# Fitting a helical minibinder to a DUF370 protein

How can a binder cover oily side chains while also accommodating the polar backbone and charges beside them? That is the problem at this site on the DUF370 domain-containing protein from Ruminococcus albus, where a strand meets neighbouring helices.

Target sequence: MIAKISNDFIINTDEIRFILSCKSNSAKEIASNAKKNNTLINATKGKATKSIIVLKNNEVISSDYNPDTLFNKFSMTVNSNINDK

Starting minibinder, 92 residues: SNERLRRAFELLSIAYSLVIKVLQGVDKKLALKLFRAMQSLFEKFDKTPDDAEKLVYEFLKDMLKKLRRPVKKSKNRELIRAYKKVKRAVKQ

Predicted structure:
């Protein structure tokens, strides 16, 4: 399922390993290591990072959405309207 | 240390896959409760990282008890497969 994880960024939710609050020491270490390894994707568009999303391919995304907001975006109850034509 | 913390994250990644599937097809309220419990575990990892793997096993056992019936009733093959993967991981 496709979910929005920032204003301009979408992912397949099947690719998620886990999500951490930016306040976690583990989140800071994971983001720092991903930056060193050139596997950090900054999806904040200049806004403050609120969460770290670790993918199954070990890429790491920094998002300006907090963990609860991200989880609500993963809901199947959020459907886009389609053209009625 | 760091290696035990990595093991705890590996176990939780399996759990995340299951909880997201529960959110998307079974029970939003139960999925939110489990997700918040997992976020709470990360805070405990910061304070007592040597206990991280133990705390994750206890969480996974509780999660399996709560999900057993909803997963069975769903008759969703992907969800049942994800549940069994967590169950296997708890056995080591």
């Amino acid at each position: 399922m496709i979910a929005k994880i920032s204003n301009d960024f979408i992912i397949n939710t099947d690719e998620i390993r886990f999500i951490l609050s930016c306040k976690s020491n583990s989140a800071k270490e994971i983001a720092s290591n991903a930056k060193k390894n050139n596997t950090l994707i900054n999806a904040t568009k200049g806004k403050a990072t609120k969460s770290i999303i670790v993918l199954k391919n070990n890429e790491v995304i920094s998002s300006d959405y907090n963990p609860d907001t991200l989880f609500n975006k993963f809901s199947m109850t959020v459907n886009s309207n389609i053209n009625d034509k | 240390s760091n290696e035990r913390l990595r093991r705890a994250f590996e176990l939780l990644s399996i759990a995340y896959s299951l909880v997201i599937k529960v959110l998307q097809g079974v029970d939003k309220k139960l999925a939110l409760k489990l997700f918040r419990a997992m976020q709470s575990l990360f805070e405990k990892f910061d304070k007592t990282p040597d206990d991280a793997e133990k705390l994750v096993y206890e969480f996974l056992k509780d999660m399996l008890k709560k999900l057993r019936r909803p997963v069975k009733k769903s008759k969703n093959r992907e969800l049942i497969r994800a549940y069994k993967k967590v169950k296997r991981a708890v056995k080591q």

All structures and effects on binding here are a prediction model's estimates, presumably reasonable but never measured. Each step edits the running best, initially the starting design.

## Step 1: Ile20Leu/Ala31Tyr

What follows from reshaping a helix 1 side chain and enlarging one on helix 2?

Result: The calculation strongly disfavors the pair. Leu20 loses isoleucine's close fit against target Ile16 and Phe74. Tyr31 hydrogen-bonds to the backbone of target Phe71, but binder Val19 and Leu23 lose that residue, suggesting crowding.

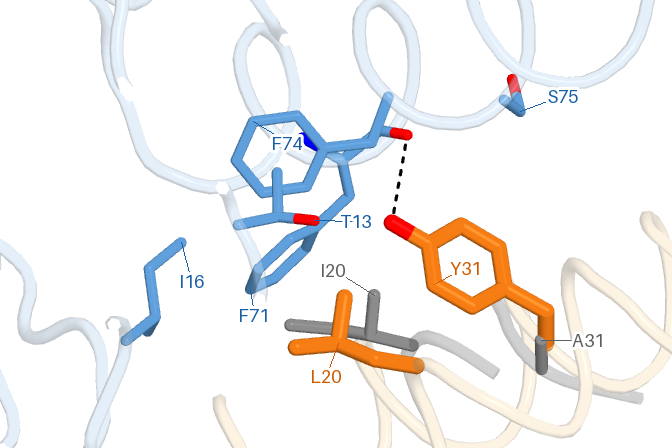
Ile20Leu/Ala31Tyr near target Ile16, Phe71 and Phe74, with old side chains gray, new ones orange and target residues blue. Here and below, any dashes link polar atoms that lie close in one sampled model; the text follows the consensus of the predictions, so the two can differ.

## Step 2: Asp46Asn

Does the charge at this helix 2 position matter?

Result: The neutral amide is disfavored. Asp46 rests against target Ser24 and Asn25, hydrogen-bonding to the latter's backbone, whereas Asn46 bonds to target Ser26 instead. A carboxylate probably better suits the start of this target helix.

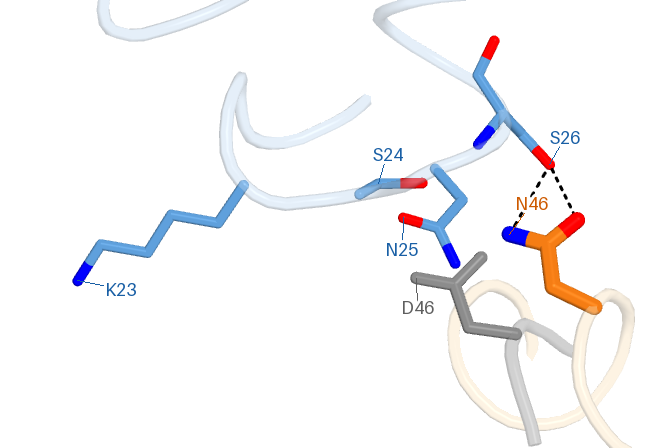
Asp46Asn beside target Ser24, Asn25 and Ser26.

## Step 3: Leu23Gln/Phe35Ser

How do polar replacements fare, one on each helix?

Result: Together they are strongly disfavored. Gln23 keeps leucine's neighbours and adds a backbone hydrogen bond to target Phe71, while Ser35 loses target Pro67. New polar bonds apparently cannot repay the lost hydrophobic cover.

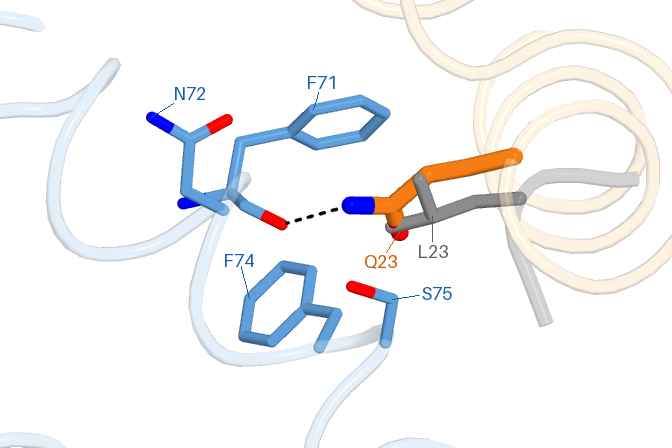
Leu23Gln among target Phe71, Phe74 and Ser75.

## Step 4: Arg36Tyr

What happens when a ring replaces a charge on helix 2?

Result: The calculation is essentially indifferent. A salt bridge to target Asp68 gives way to contact with target Phe71, so the trade may be even, or both interactions minor. Arg36 stays.

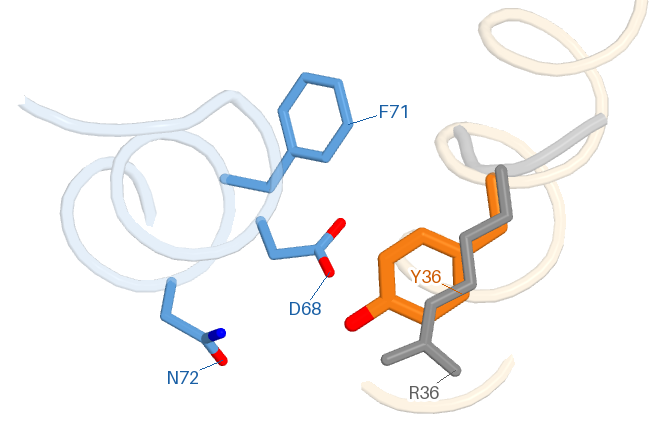
Arg36Tyr near target Asp68 and Phe71.

## Step 5: Tyr16Gln/Leu32Lys

Can flexible polar side chains serve at these positions on helices 1 and 2?

Result: The pair ranks about level with the running best and is not kept. Gln16 preserves tyrosine's hydrogen bond to the backbone of target Ile19. Lys32 still lies against target Phe71, perhaps mimicking leucine with its carbon chain, and bonds to target Asn72.

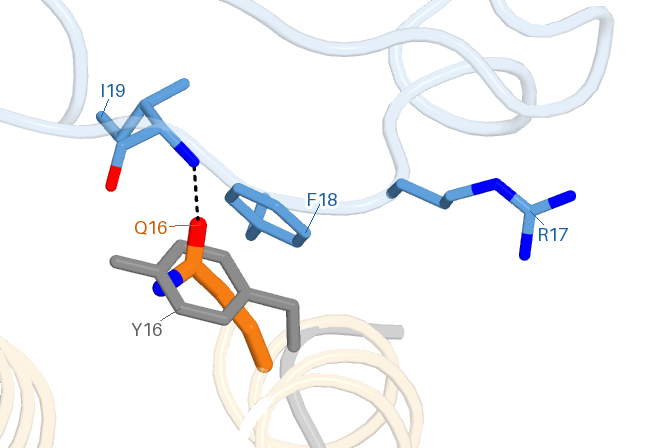
Tyr16Gln beside target Arg17, Phe18 and Ile19.

## Step 6: Lys28Glu

What does reversing this helix 2 charge do?

Result: The edit is neither favored nor disfavored, and Lys28 remains. Either side chain only grazes target Ser75, which may explain the indifference.

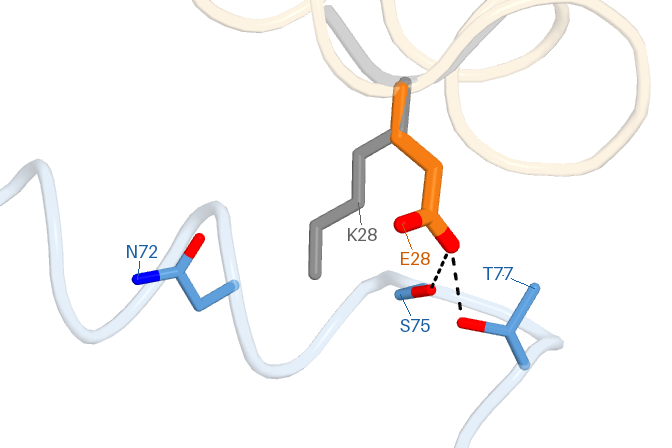
Lys28Glu near target Asn72 and Ser75.

## Step 7: Arg36Lys

Is one positive side chain as good as another here?

Result: The calculation has no real preference, so arginine stays. Lys36 only brushes target Asp68, suggesting that the original salt bridge contributes little.

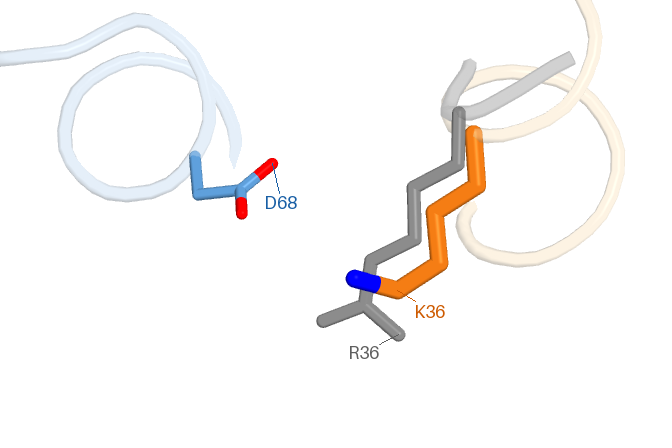
Arg36Lys opposite target Asp68.

## Step 8: Leu12Tyr/Tyr16Trp

How does the target strand receive bulkier rings from helix 1?

Result: This combination is disfavored. Tyr12 reaches target Phe18, and Trp16 spreads to target Phe71 and Phe74 while giving up tyrosine's backbone hydrogen bond. Binder Ile20, Gln24 and Phe42 each lose an interaction, so the bulk may displace neighbours.

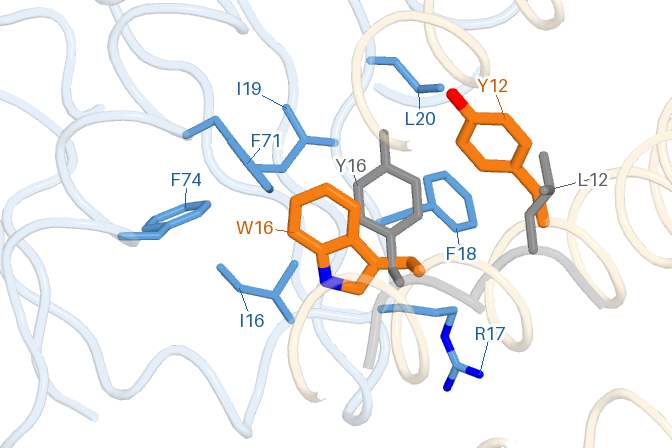
Leu12Tyr/Tyr16Trp with target Phe18, Ile19, Phe71 and Phe74.

## Step 9: Phe35Tyr/Arg36Gln

What comes of adding a hydroxyl and removing the adjacent charge?

Result: The calculation disfavors the pair. Tyr35 retains the ring's contacts and bonds to the backbone of target Pro67, while Gln36 loses target Asp68. Since that salt bridge seems dispensable, the cost of burying a hydroxyl is the likelier cause.

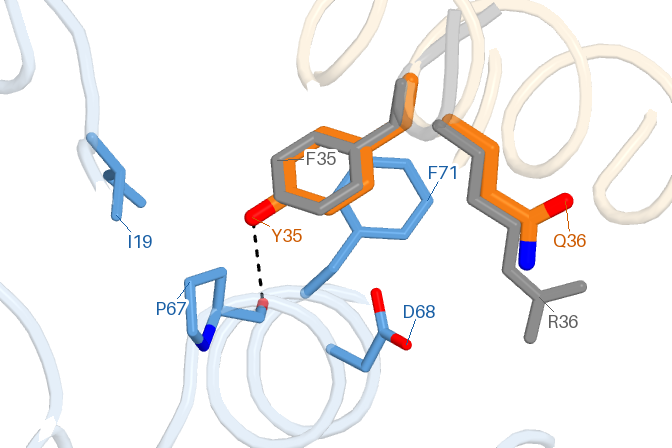
Phe35Tyr/Arg36Gln near target Pro67, Asp68 and Phe71.

## Step 10: Leu23Gln/Gln24Pro

How does helix 1 respond to an amide followed by proline?

Result: The variant is heavily disfavored. Gln23 adds hydrogen bonds to target Phe71 and Ser75, but Pro24 loses those to target Thr13 and Phe74. Proline may strain the helix, and glutamine may suit leucine's oily surroundings poorly.

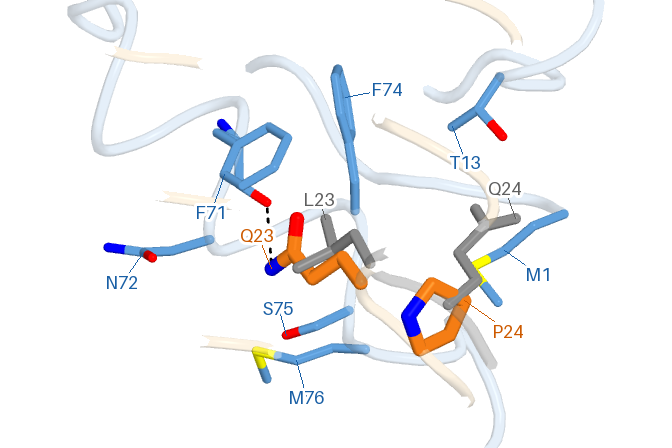
Leu23Gln/Gln24Pro with target Thr13, Phe71, Phe74 and Ser75.

## Step 11: Gln24Asn/Phe35Val

What if two side chains shrink but keep their polar or oily character?

Result: Shrinking both is strongly disfavored. Asn24 lacks glutamine's hydrogen bonds, and Val35 touches target Phe71 but no longer Pro67. Nearby hydrophobic contacts also lapse, suggesting a looser fit.

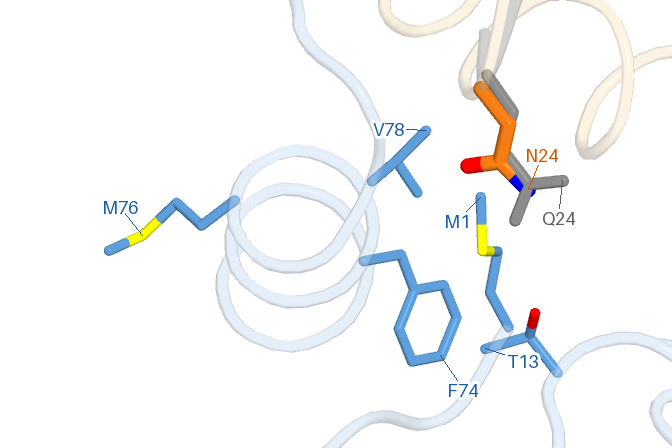
Gln24Asn near target Met1, Thr13 and Phe74.

## Step 12: Gln24His

Can histidine stand in for glutamine?

Result: It comes out about even and is not adopted. His24 keeps the contact with target Met1 and the backbone bond to target Phe74. The lost bond to target Thr13 appears expendable.

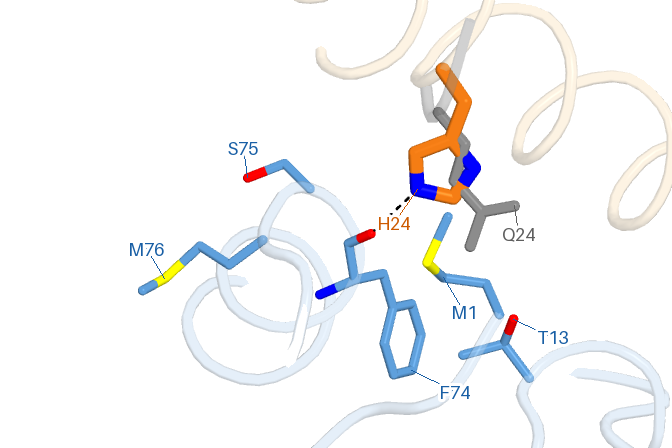
Gln24His beside target Met1, Thr13 and Phe74.

## Step 13: Phe35Lys

Can lysine's long chain replace this ring?

Result: The calculation strongly disfavors it and finds no reliable placement for the binder. Phe35 covers target Pro67 and Phe71, where burying a charge is probably costly.

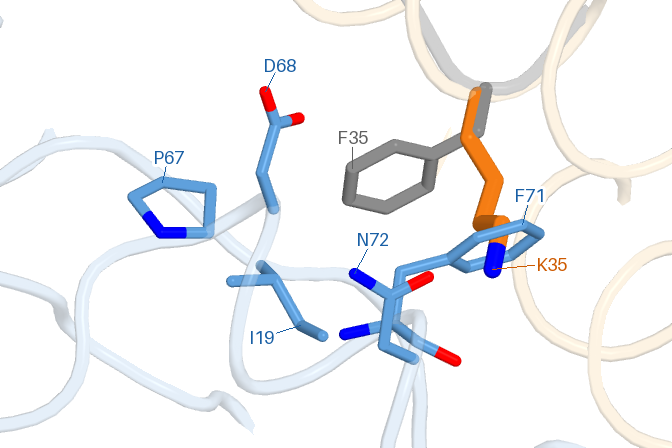
Phe35Lys laid onto the earlier design's pose, near target Pro67 and Phe71.

## Step 14: Gln24Asp/Asp46Lys

What do new charges at opposite ends of the interface do?

Result: They are disfavored by a wide margin. The predicted complex is too uncertain to assign contacts, though lysine plausibly suits the target helix start at Asn25 less well than aspartate.

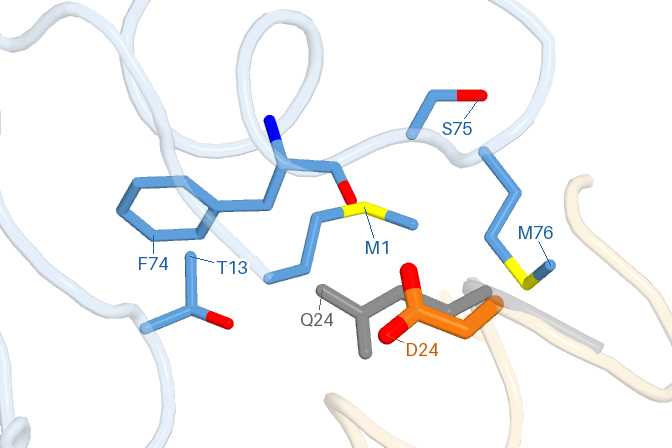
Gln24Asp overlaid on the earlier design's pose, near target Thr13 and Phe74.

## Step 15: Gln24Thr/Gln39Phe

How do a branched side chain and a ring compare with two glutamines?

Result: The pair is strongly disfavored, leaving no dependable binding geometry. Gln24 and Gln39 bond to the target backbone at Phe74 and Ile19, respectively. Threonine may be too short, and phenylalanine's ring cannot make such a bond.

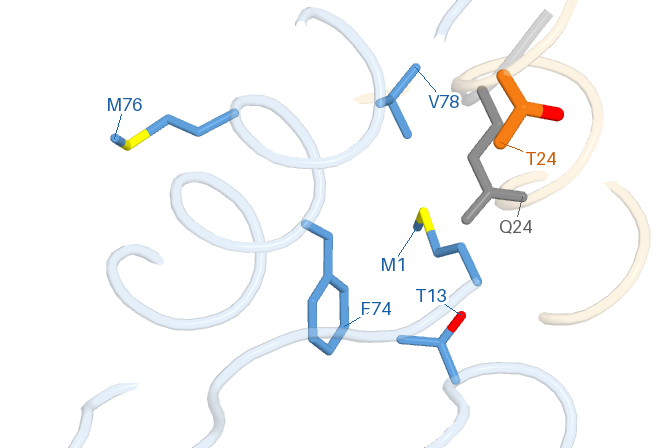
Gln24Thr with target Met1, Thr13 and Phe74.

## Step 16: Phe9Tyr/Asp46Val

What if helix 1 gains a hydroxyl while helix 2 loses a carboxylate?

Result: The calculation heavily disfavors this exchange. Tyr9 stays against target Phe18 and bonds to target Ser26, while Val46 scarcely reaches target Asn25. Step 2 points to losing aspartate as a cause, without clearing Tyr9.

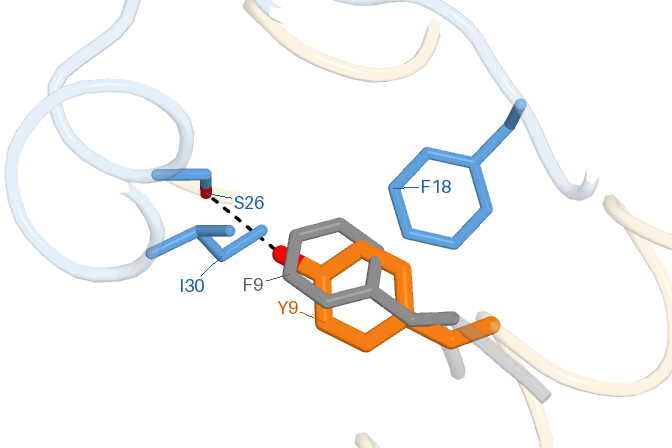
Phe9Tyr beside target Phe18, Ser26 and Ile30.

## Step 17: Ile20Met/Ser40Lys

How does an unbranched hydrophobic residue on helix 1 fare alongside a new lysine on helix 2?

Result: The pair is favored and becomes the running best. Met20 keeps target Phe74 but releases target Ile16, which binder Tyr16 now touches, and binder Leu23 reaches target Val78. Tyr16 loses its bond to target Ile19, and binder Gln24 loses target Met1 and Thr13. Position 40 has no stable target contact before or after. Methionine may let the interface resettle, but neither edit is tested alone.

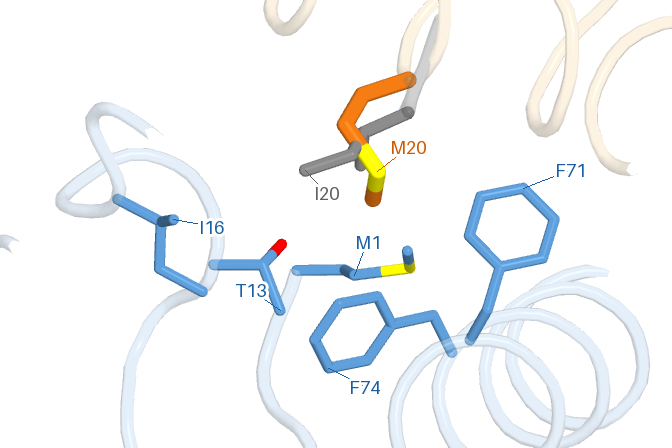
Ile20Met among target Thr13, Ile16 and Phe74.

## Step 18: Tyr16Phe

With Met20 and Lys40 in place, what does removing this hydroxyl do?

Result: The calculation favors the edit, and it is carried forward. Phe16 retains contact with target Ile16, Arg17 and Phe18 and adds Ile19. The hydroxyl has already lost its backbone partner, so removing it probably avoids burying an unsatisfied polar group.

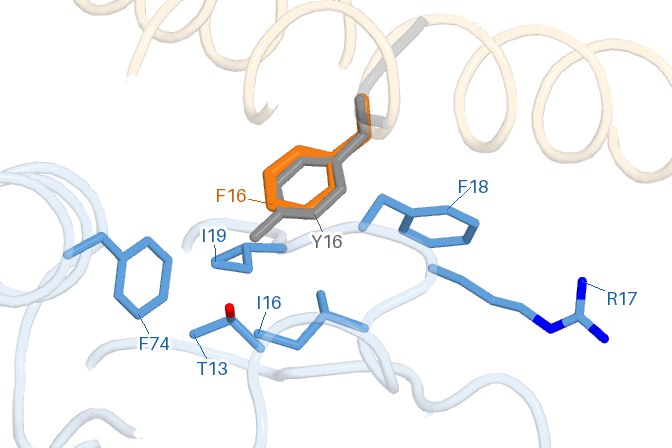
Tyr16Phe against target Ile16, Arg17, Phe18 and Ile19.

## Ile20Met/Ser40Lys/Tyr16Phe

The overall best design carries these three edits. The calculation strongly favors it over the start and predicts its interface with confidence.

Final sequence: SNERLRRAFELLSIAFSLVMKVLQGVDKKLALKLFRAMQKLFEKFDKTPDDAEKLVYEFLKDMLKKLRRPVKKSKNRELIRAYKKVKRAVKQ

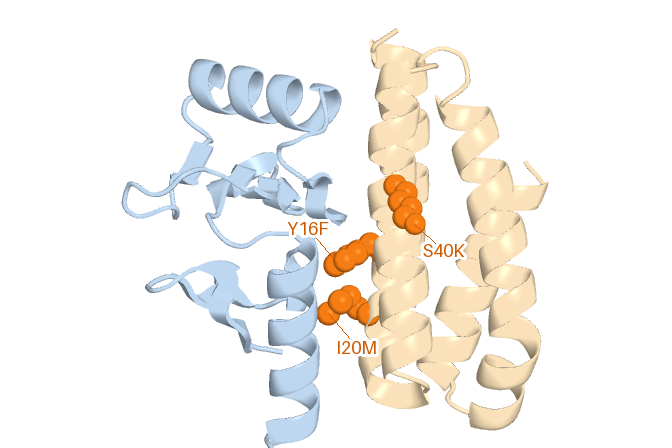
The final complex, with the target pale blue, the binder pale orange and the Tyr16Phe/Ile20Met/Ser40Lys side chains as orange spheres.

## What this target wants

The predictions favor a fitted hydrophobic core. Binder Phe9, Phe16 and Phe42 cover the target strand around Phe18, while binder Val19, Met20, Leu23, Ala31 and Phe35 cover the target helix bearing Phe71 and Phe74. Phenylalanine is preferred at position 35, and at 16 once Met20 and Lys40 are present.

Around that core, they favor keeping binder Asp46 and, less certainly, Gln39 as partners for target backbone. Positions 28 and 36 are more permissive, and 24 accepts histidine.

They argue against lysine at 35 and neutralizing 46. Paired edits also warn against small or polar residues at 35, glutamine at 23, short side chains or proline at 24, and extra bulk at 12, 16 or 31. Added contacts alone do not ensure better predicted binding.